Designing a minibinder against a glyoxalase-family protein

The target, a glyoxalase/bleomycin resistance protein/dioxygenase from Alphaproteobacteria: MAAKSSAKSSAKMPARIRHIALCVKDIKATADFYEKAFGLKRTEIKEGSTAWNCYMSDGEINLALLQYKSEVGSGVPAGWTGIHHFGFQCDDMPKQQKQIEKAGGKFFFDLGEPEDEGFERKFKDPNGIVFDINWKGWQLTKDKVKNAKGGLRPAKLAAARKKVAKKTSKPKAVRKKK

The starting binder, 76 residues long: GLSEEQIRLAMAYLVLGDAKEKRSAIRFLRRFLAPTDGDEDDIEEILQMLERVENGEELSEEEQERLKELRMKVFV

Predicted structure:
């Protein structure tokens, strides 16, 4: 009774689809195409360690273009193109992770530190499809949080949670924790 | 535990990543290292390799293969 109504109504909003990552062969030509075809906004093309990247958007969804330098780091064969993964913006990442795992999703990989603007927490759905979550949003979208503070949730919510969690026992061994 | 795909991705960042990405890979791998009976020497070996990378050293090809071999034993 209470669980049904609390779970649905206490979720402020569903997590919001805000990110689609495309693996592409020619990032400049692809960015030019989507800009000409659809008028999408775009960032500079930047070189990362494993891929060149460029973010595009209609203001609602971040369309990330990834041109991988090789198979290493991409998780796909050389020359592969397609939708690589997609992502949701949520309000509270630890809470969202518990919901994902209860529904049958599995943690896959974190990239970055929780404080970093580029922090991503990745999962696989029951089909093995990769998706990620963040609370800060993606570049060029209307819901991206500017000057974000707090690791896995907005600073106000994080502070409230720390105040409540006085009685936690100390984790053991080499567990990594914030 | 870790899948082969997860280890391969972490290894890519340990080898090719910048300092921040290497730290992400190290944090990821440490997350699945826990003391267990019979594995203490293997865990210490891995921890020493990760510490060396964190300090700016590169893993040899032998060490990279050793991490792959240990994934079913230490990270699972």
């Amino acid at each position: 009774m209470a669980a049904k109504s609390s779970a649905k109504s206490s979720a402020k909003m569903p997590a919001r689809i805000r990110h689609i990552a495309l693996c592409v062969k020619d990032i400049k030509a692809t960015a030019d195409f989507y800009e000409k075809a659809f008028g999408l906004k775009r960032t500079e093309i930047k070189e990362g360690s494993t891929a060149w990247n460029c973010y595009m958007s209609d203001g609602e969804i971040n369309l990330a273009l990834l041109q991988y330098k090789s198979e290493v780091g991409s998780g796909v064969p050389a020359g592969w193109t397609g939708i690589h993964h997609f992502g949701f913006q949520c309000d509270d990442m630890p809470k969202q992770q518990k919901q994902i795992e209860k529904a049958g999703g599995k943690f896959f990989f974190d990239l970055g530190e929780p404080e970093d603007e580029g922090f991503e927490r990745k999962f696989k759905d029951p089909n093995g499809i990769v998706f990620d979550i963040n609370w800060k949003g993606w570049q060029l979208t209307k819901d991206k949080v500017k000057n974000a503070k707090g690791g896995l949730r907005p600073a106000k919510l994080a502070a409230a949670r720390k105040k409540v969690a006085k009685k936690t026992s100390k984790p053991k061994a080499v567990r990594k924790k914030k | 535990g870790l899948s082969e795909e997860q280890i391969r991705l972490a290894m890519a960042y340990l080898v090719l990543g910048d300092a921040k990405e290497k730290r992400s890979a190290i944090r990821f791998l440490r997350r699945f290292l826990a003391p267990t009976d019979g594995d203490e020497d293997d865990i210490e070996e891995i921890l020493q390799m990760l510490e060396r990378v964190e300090n700016g050293e590169e893993l040899s090809e032998e060490e990279q293969e050793r991490l792959k071999e240990l994934r079913m034993k230490v990270f699972v």

The target site combines strand residues, including F107, F108, F109 and L111, with loops carrying S49, T50, V72, G73, G112 and E113. The binder meets it with helices 1 and 2. All structures and binding outcomes here come from computation, not measurement. Each variant makes substitutions in the reference, the best binder so far.

Problem 1. What do S24A and F28Y do to the starting binder? Solution. Predicted binding is much weaker, with no reliable pose. In helix 2, S24 hydrogen-bonds to the target's G112 backbone, and F28 lies against target F107 and F109. Removing one hydroxyl and adding another in a nonpolar patch could each hurt.

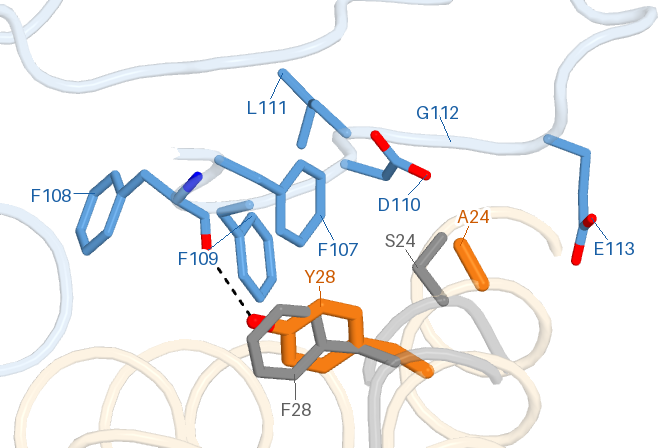
S24A and F28Y near target F107, F109 and G112, with old side chains gray, new ones orange and target residues blue. Each close-up shows one of several predicted models, with close polar atoms joined by dashes; the text goes by what most predictions agree on, which may be fewer bonds.

Problem 2. How do A12G, K20R and R23K fare? Solution. They are expected to enhance affinity and become the reference. G12 only grazes target V72, but R20 trades contact with target D116 for G112 and a backbone hydrogen bond to G118. K23 settles against target E113. Arginine's reach may help, though no substitution is isolated.

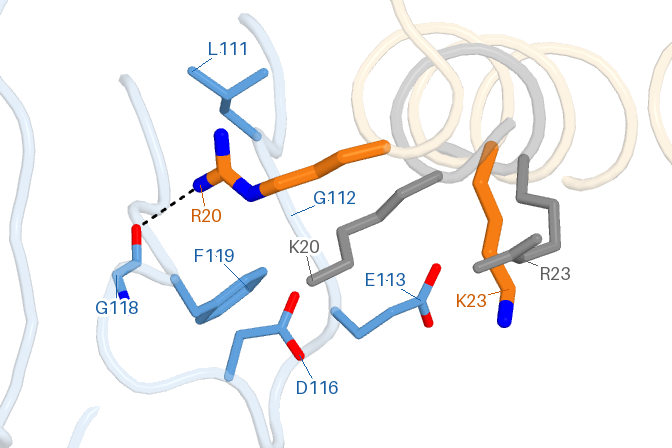
K20R and R23K with target G112, E113, D116 and G118.

Problem 3. What follows from G12P? Solution. Predicted binding is far weaker, and no dependable complex emerges. Position 12 sits within helix 1, beside target V72. Proline lacks the backbone hydrogen a helix needs, so it probably distorts this one.

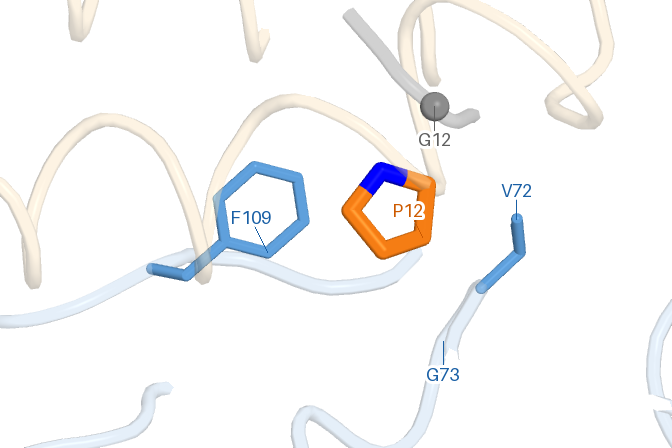
G12P, superimposed on the reference pose, near target V72, G73 and F109.

Problem 4. What about Q6G, R20V and R31L? Solution. These are expected to reduce affinity sharply, leaving the pose uncertain. In the reference, Q6 hydrogen-bonds to the target backbone at F107 and F108, R20 does so at G118, and R31 pairs with target D110. None of the replacement side chains can make those bonds.

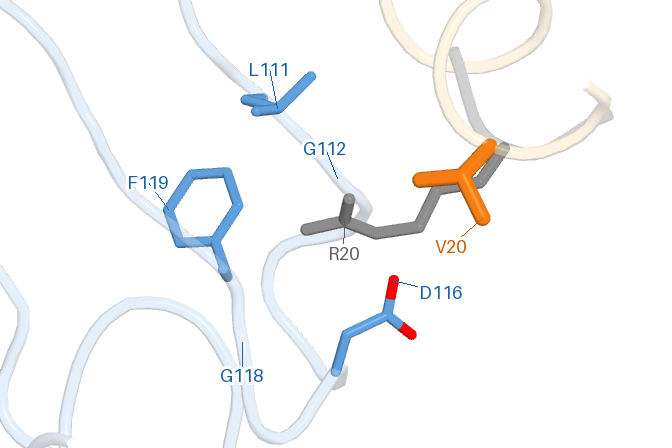
R20V, superimposed on the reference pose, near target G112, D116 and G118.

Problem 5. How do D18R and R31E affect the binder? Solution. Predicted binding becomes much weaker, without a trustworthy pose. D18, in the loop between helices 1 and 2, hydrogen-bonds through its backbone to target S49. Reversing its charge may unsettle that loop, while E31 could repel target D110.

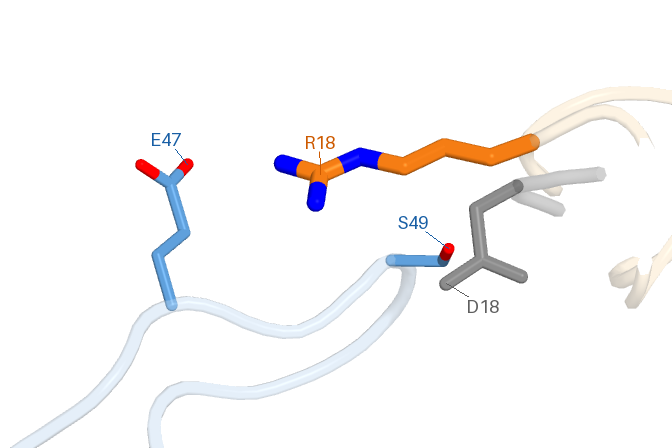
D18R beside target E47 and S49.

Problem 6. What comes of E21V, R31E and F32P? Solution. The trio is expected to reduce affinity greatly, and placement is unreliable. Valine cannot keep E21's hydrogen bond to target S49, and R31's charge is again reversed. Proline removes a ring that touches target F107 and may also disrupt helix 2.

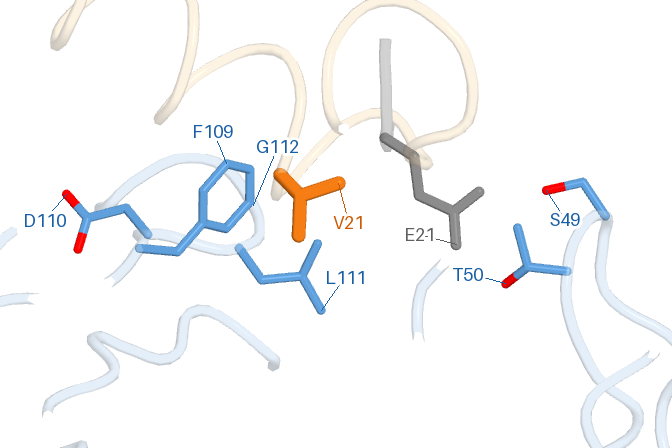
E21V, superimposed on the reference pose, near target S49 and T50.

Problem 7. What does F28L do alone? Solution. Predicted binding is about the same, so the reference stays. Leucine keeps contact with target F109 but loses F107, while the binder's Q6 and K23 also give up contacts. A smaller hydrophobic side chain appears sufficient here.

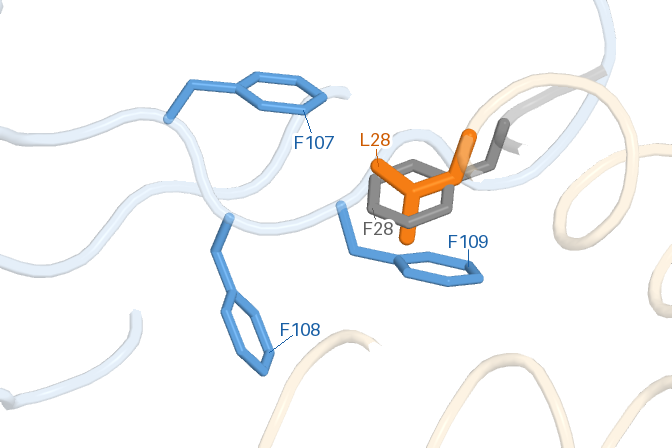
F28L against target F107, F108 and F109.

Problem 8. How do S24Y and R31I fare? Solution. Predicted binding is far weaker, with no convincing pose. S24 nestles against target F109, L111 and the G112 backbone, where tyrosine may be too bulky. Isoleucine also cannot form R31's salt bridge to target D110.

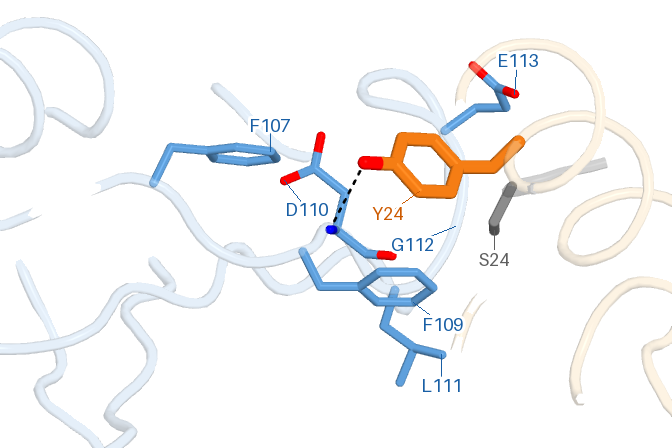
S24Y near target F109, L111 and G112.

Problem 9. What happens with E5D and L16V? Solution. Predicted binding is stronger, and both are kept. Each shortens a helix 1 side chain while preserving its character. D5 still touches target F108 and pairs with K124, and V16 still meets target V72. These unchanged contacts do not explain the gain.

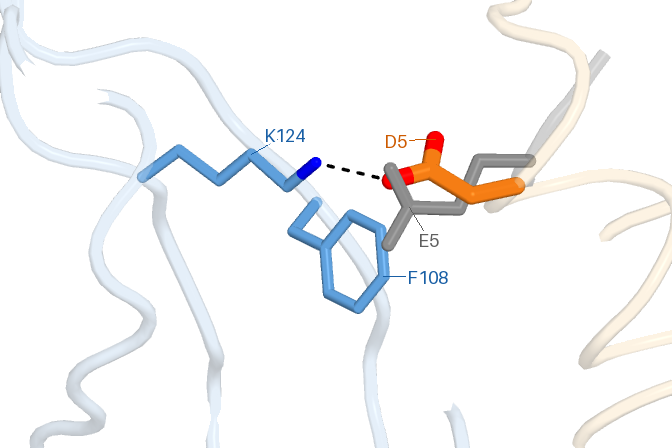
E5D with target F108 and K124.

Problem 10. What if R8E accompanies F28L? Solution. The pair is expected to enhance affinity and carries forward. Position 8, in helix 1, makes no lasting target contact either way, and L28 again keeps target F109 but loses F107. F28L alone was neutral in an earlier reference, so R8E may contribute indirectly.

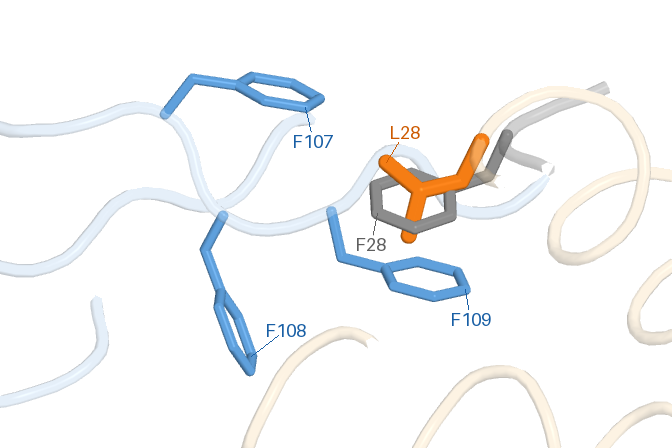
F28L beside target F107, F108 and F109.

Problem 11. What do G17N, D18Y and E40K do? Solution. Much weaker binding is predicted, and the pose is unresolved. The binder's G17 and D18 lie by target S49, while E40, in helix 3, has no regular target partner. The loop may need glycine's flexibility or aspartate's compact shape.

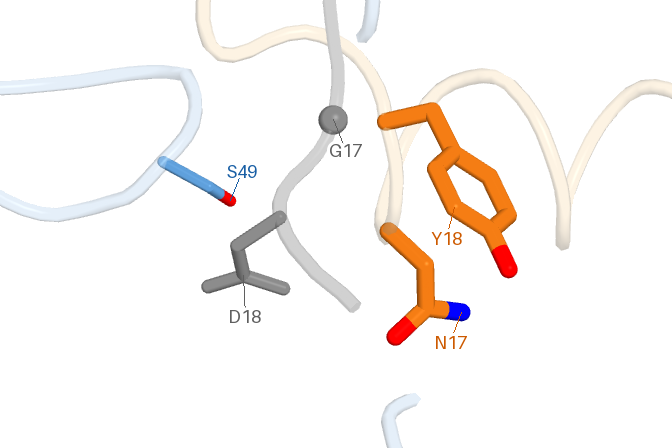
G17N and D18Y near target S49.

Problem 12. What is the effect of R71L? Solution. Predicted binding is stronger, making this the reference. Neither residue at this helix 4 position holds a target contact. Elsewhere, binder A10 gains target F109, and binder L28 and F32 gain F107, while R20 loses a salt bridge to target D116. Leucine may act by adjusting how the helices pack.

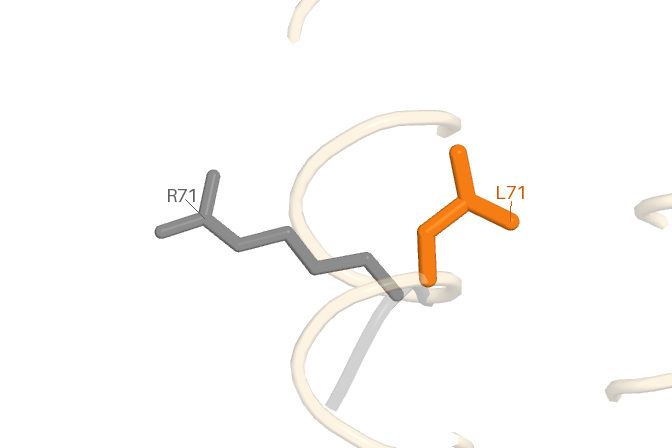
R71L, with no target residue close enough to draw.

Problem 13. How do Y13F, R27N and Q48E fare? Solution. Predicted binding is essentially unchanged, and none is adopted. In helix 1, F13 keeps target T50, F109 and L111 and adds G73. In helix 2, N27 swaps a salt bridge to target E113 for a hydrogen bond, and K23 loses its own bridge there. Position 48 stays off the interface. Gains and losses may cancel.

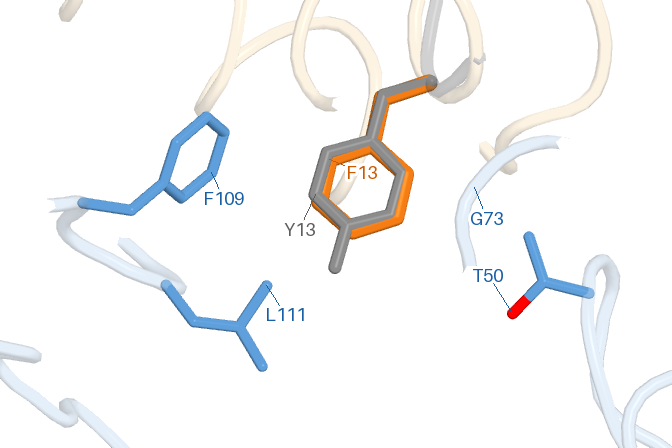
Y13F among target T50, G73, F109 and L111.

Problem 14. What results from D5M, A10L and D18T? Solution. They are expected to reduce affinity markedly, with no credible pose. Methionine cannot maintain D5's salt bridge to target K124. Leucine may crowd target F109 where A10 fits, and threonine may reshape the binder loop facing target S49.

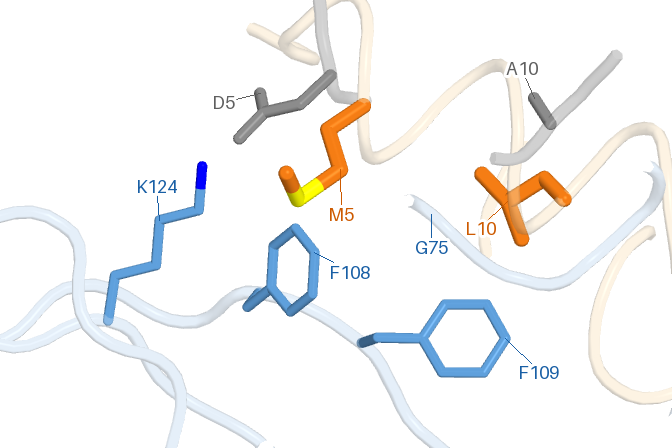
D5M and A10L near target F108, F109 and K124.

Problem 15. What if M11H joins Y13F and R27N? Solution. Predicted binding is stronger, and all three are kept. F13, N27 and K23 behave as in variant 13, while binder E21 shifts its hydrogen bond from target S49 to T50. H11, in helix 1, has no persistent target contact. Having M11H instead of Q48E separates the two variants, suggesting an indirect effect.

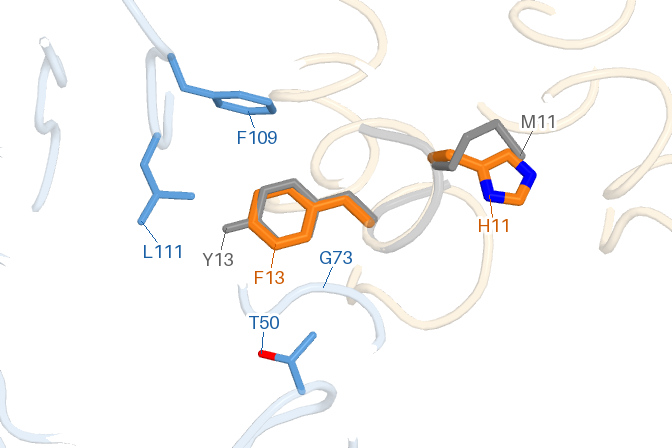
Y13F and M11H with target T50, G73, F109 and L111.

Problem 16. How do L9I, D18A and S24F fare? Solution. Predicted binding is much weaker. I9 keeps target F108 and F109 but trades G73 for G75. A18 loses the hydrogen bond to target S49, and F24 loses that to G112. Binder F13 and R20 shed packing too, perhaps because the new ring pushes the surfaces apart.

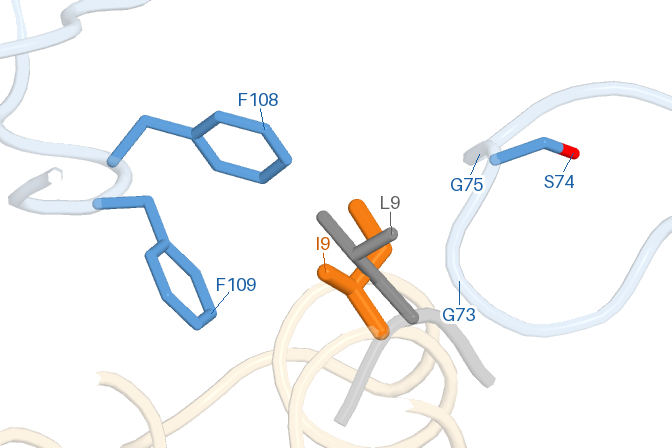
L9I near target G73, G75, F108 and F109.

Variant 15 is the best overall, with a confidently modelled interface and far stronger predicted binding than the start: GLSEDQIELAHGFLVVGDAREKKSAINLLRRFLAPTDGDEDDIEEILQMLERVENGEELSEEEQERLKELLMKVFV

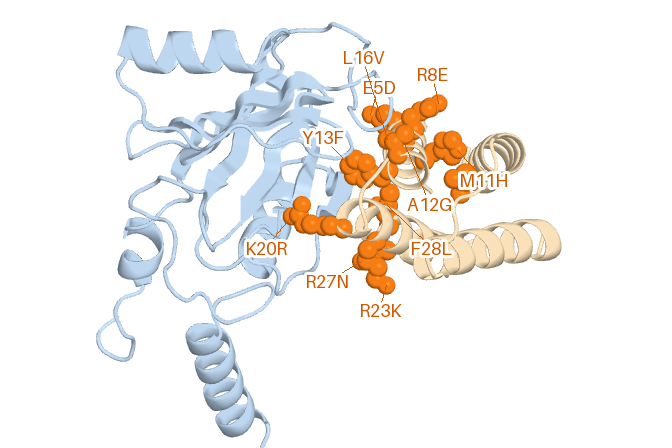
The final complex, with the target pale blue, the binder pale orange and side chains that differ from the start as orange spheres.

What does this target want? The predictions favor a hydrophobic face over the target's F107–F109 and L111, supplied by binder L9, A10, F13, L28 and F32, with V16 against target V72. Position 28 accepts leucine or phenylalanine.

Around that face, they favor an acidic residue at binder position 5 for target K124, and hydrogen bonds from Q6 to target F108, the D18 backbone to S49, R20 to G118, E21 to T50, a small S24 to G112 and N27 to E113. Binder R31 rests on target F107 in the final model, without its earlier salt bridge. Positions off the interface, such as 71, can matter too.

The predictions argue against proline in the contacting helices, bulky rings at binder position 24, and replacing D18 or R31. Apart from G12P, those warnings come from combined substitutions, so each position's share remains uncertain.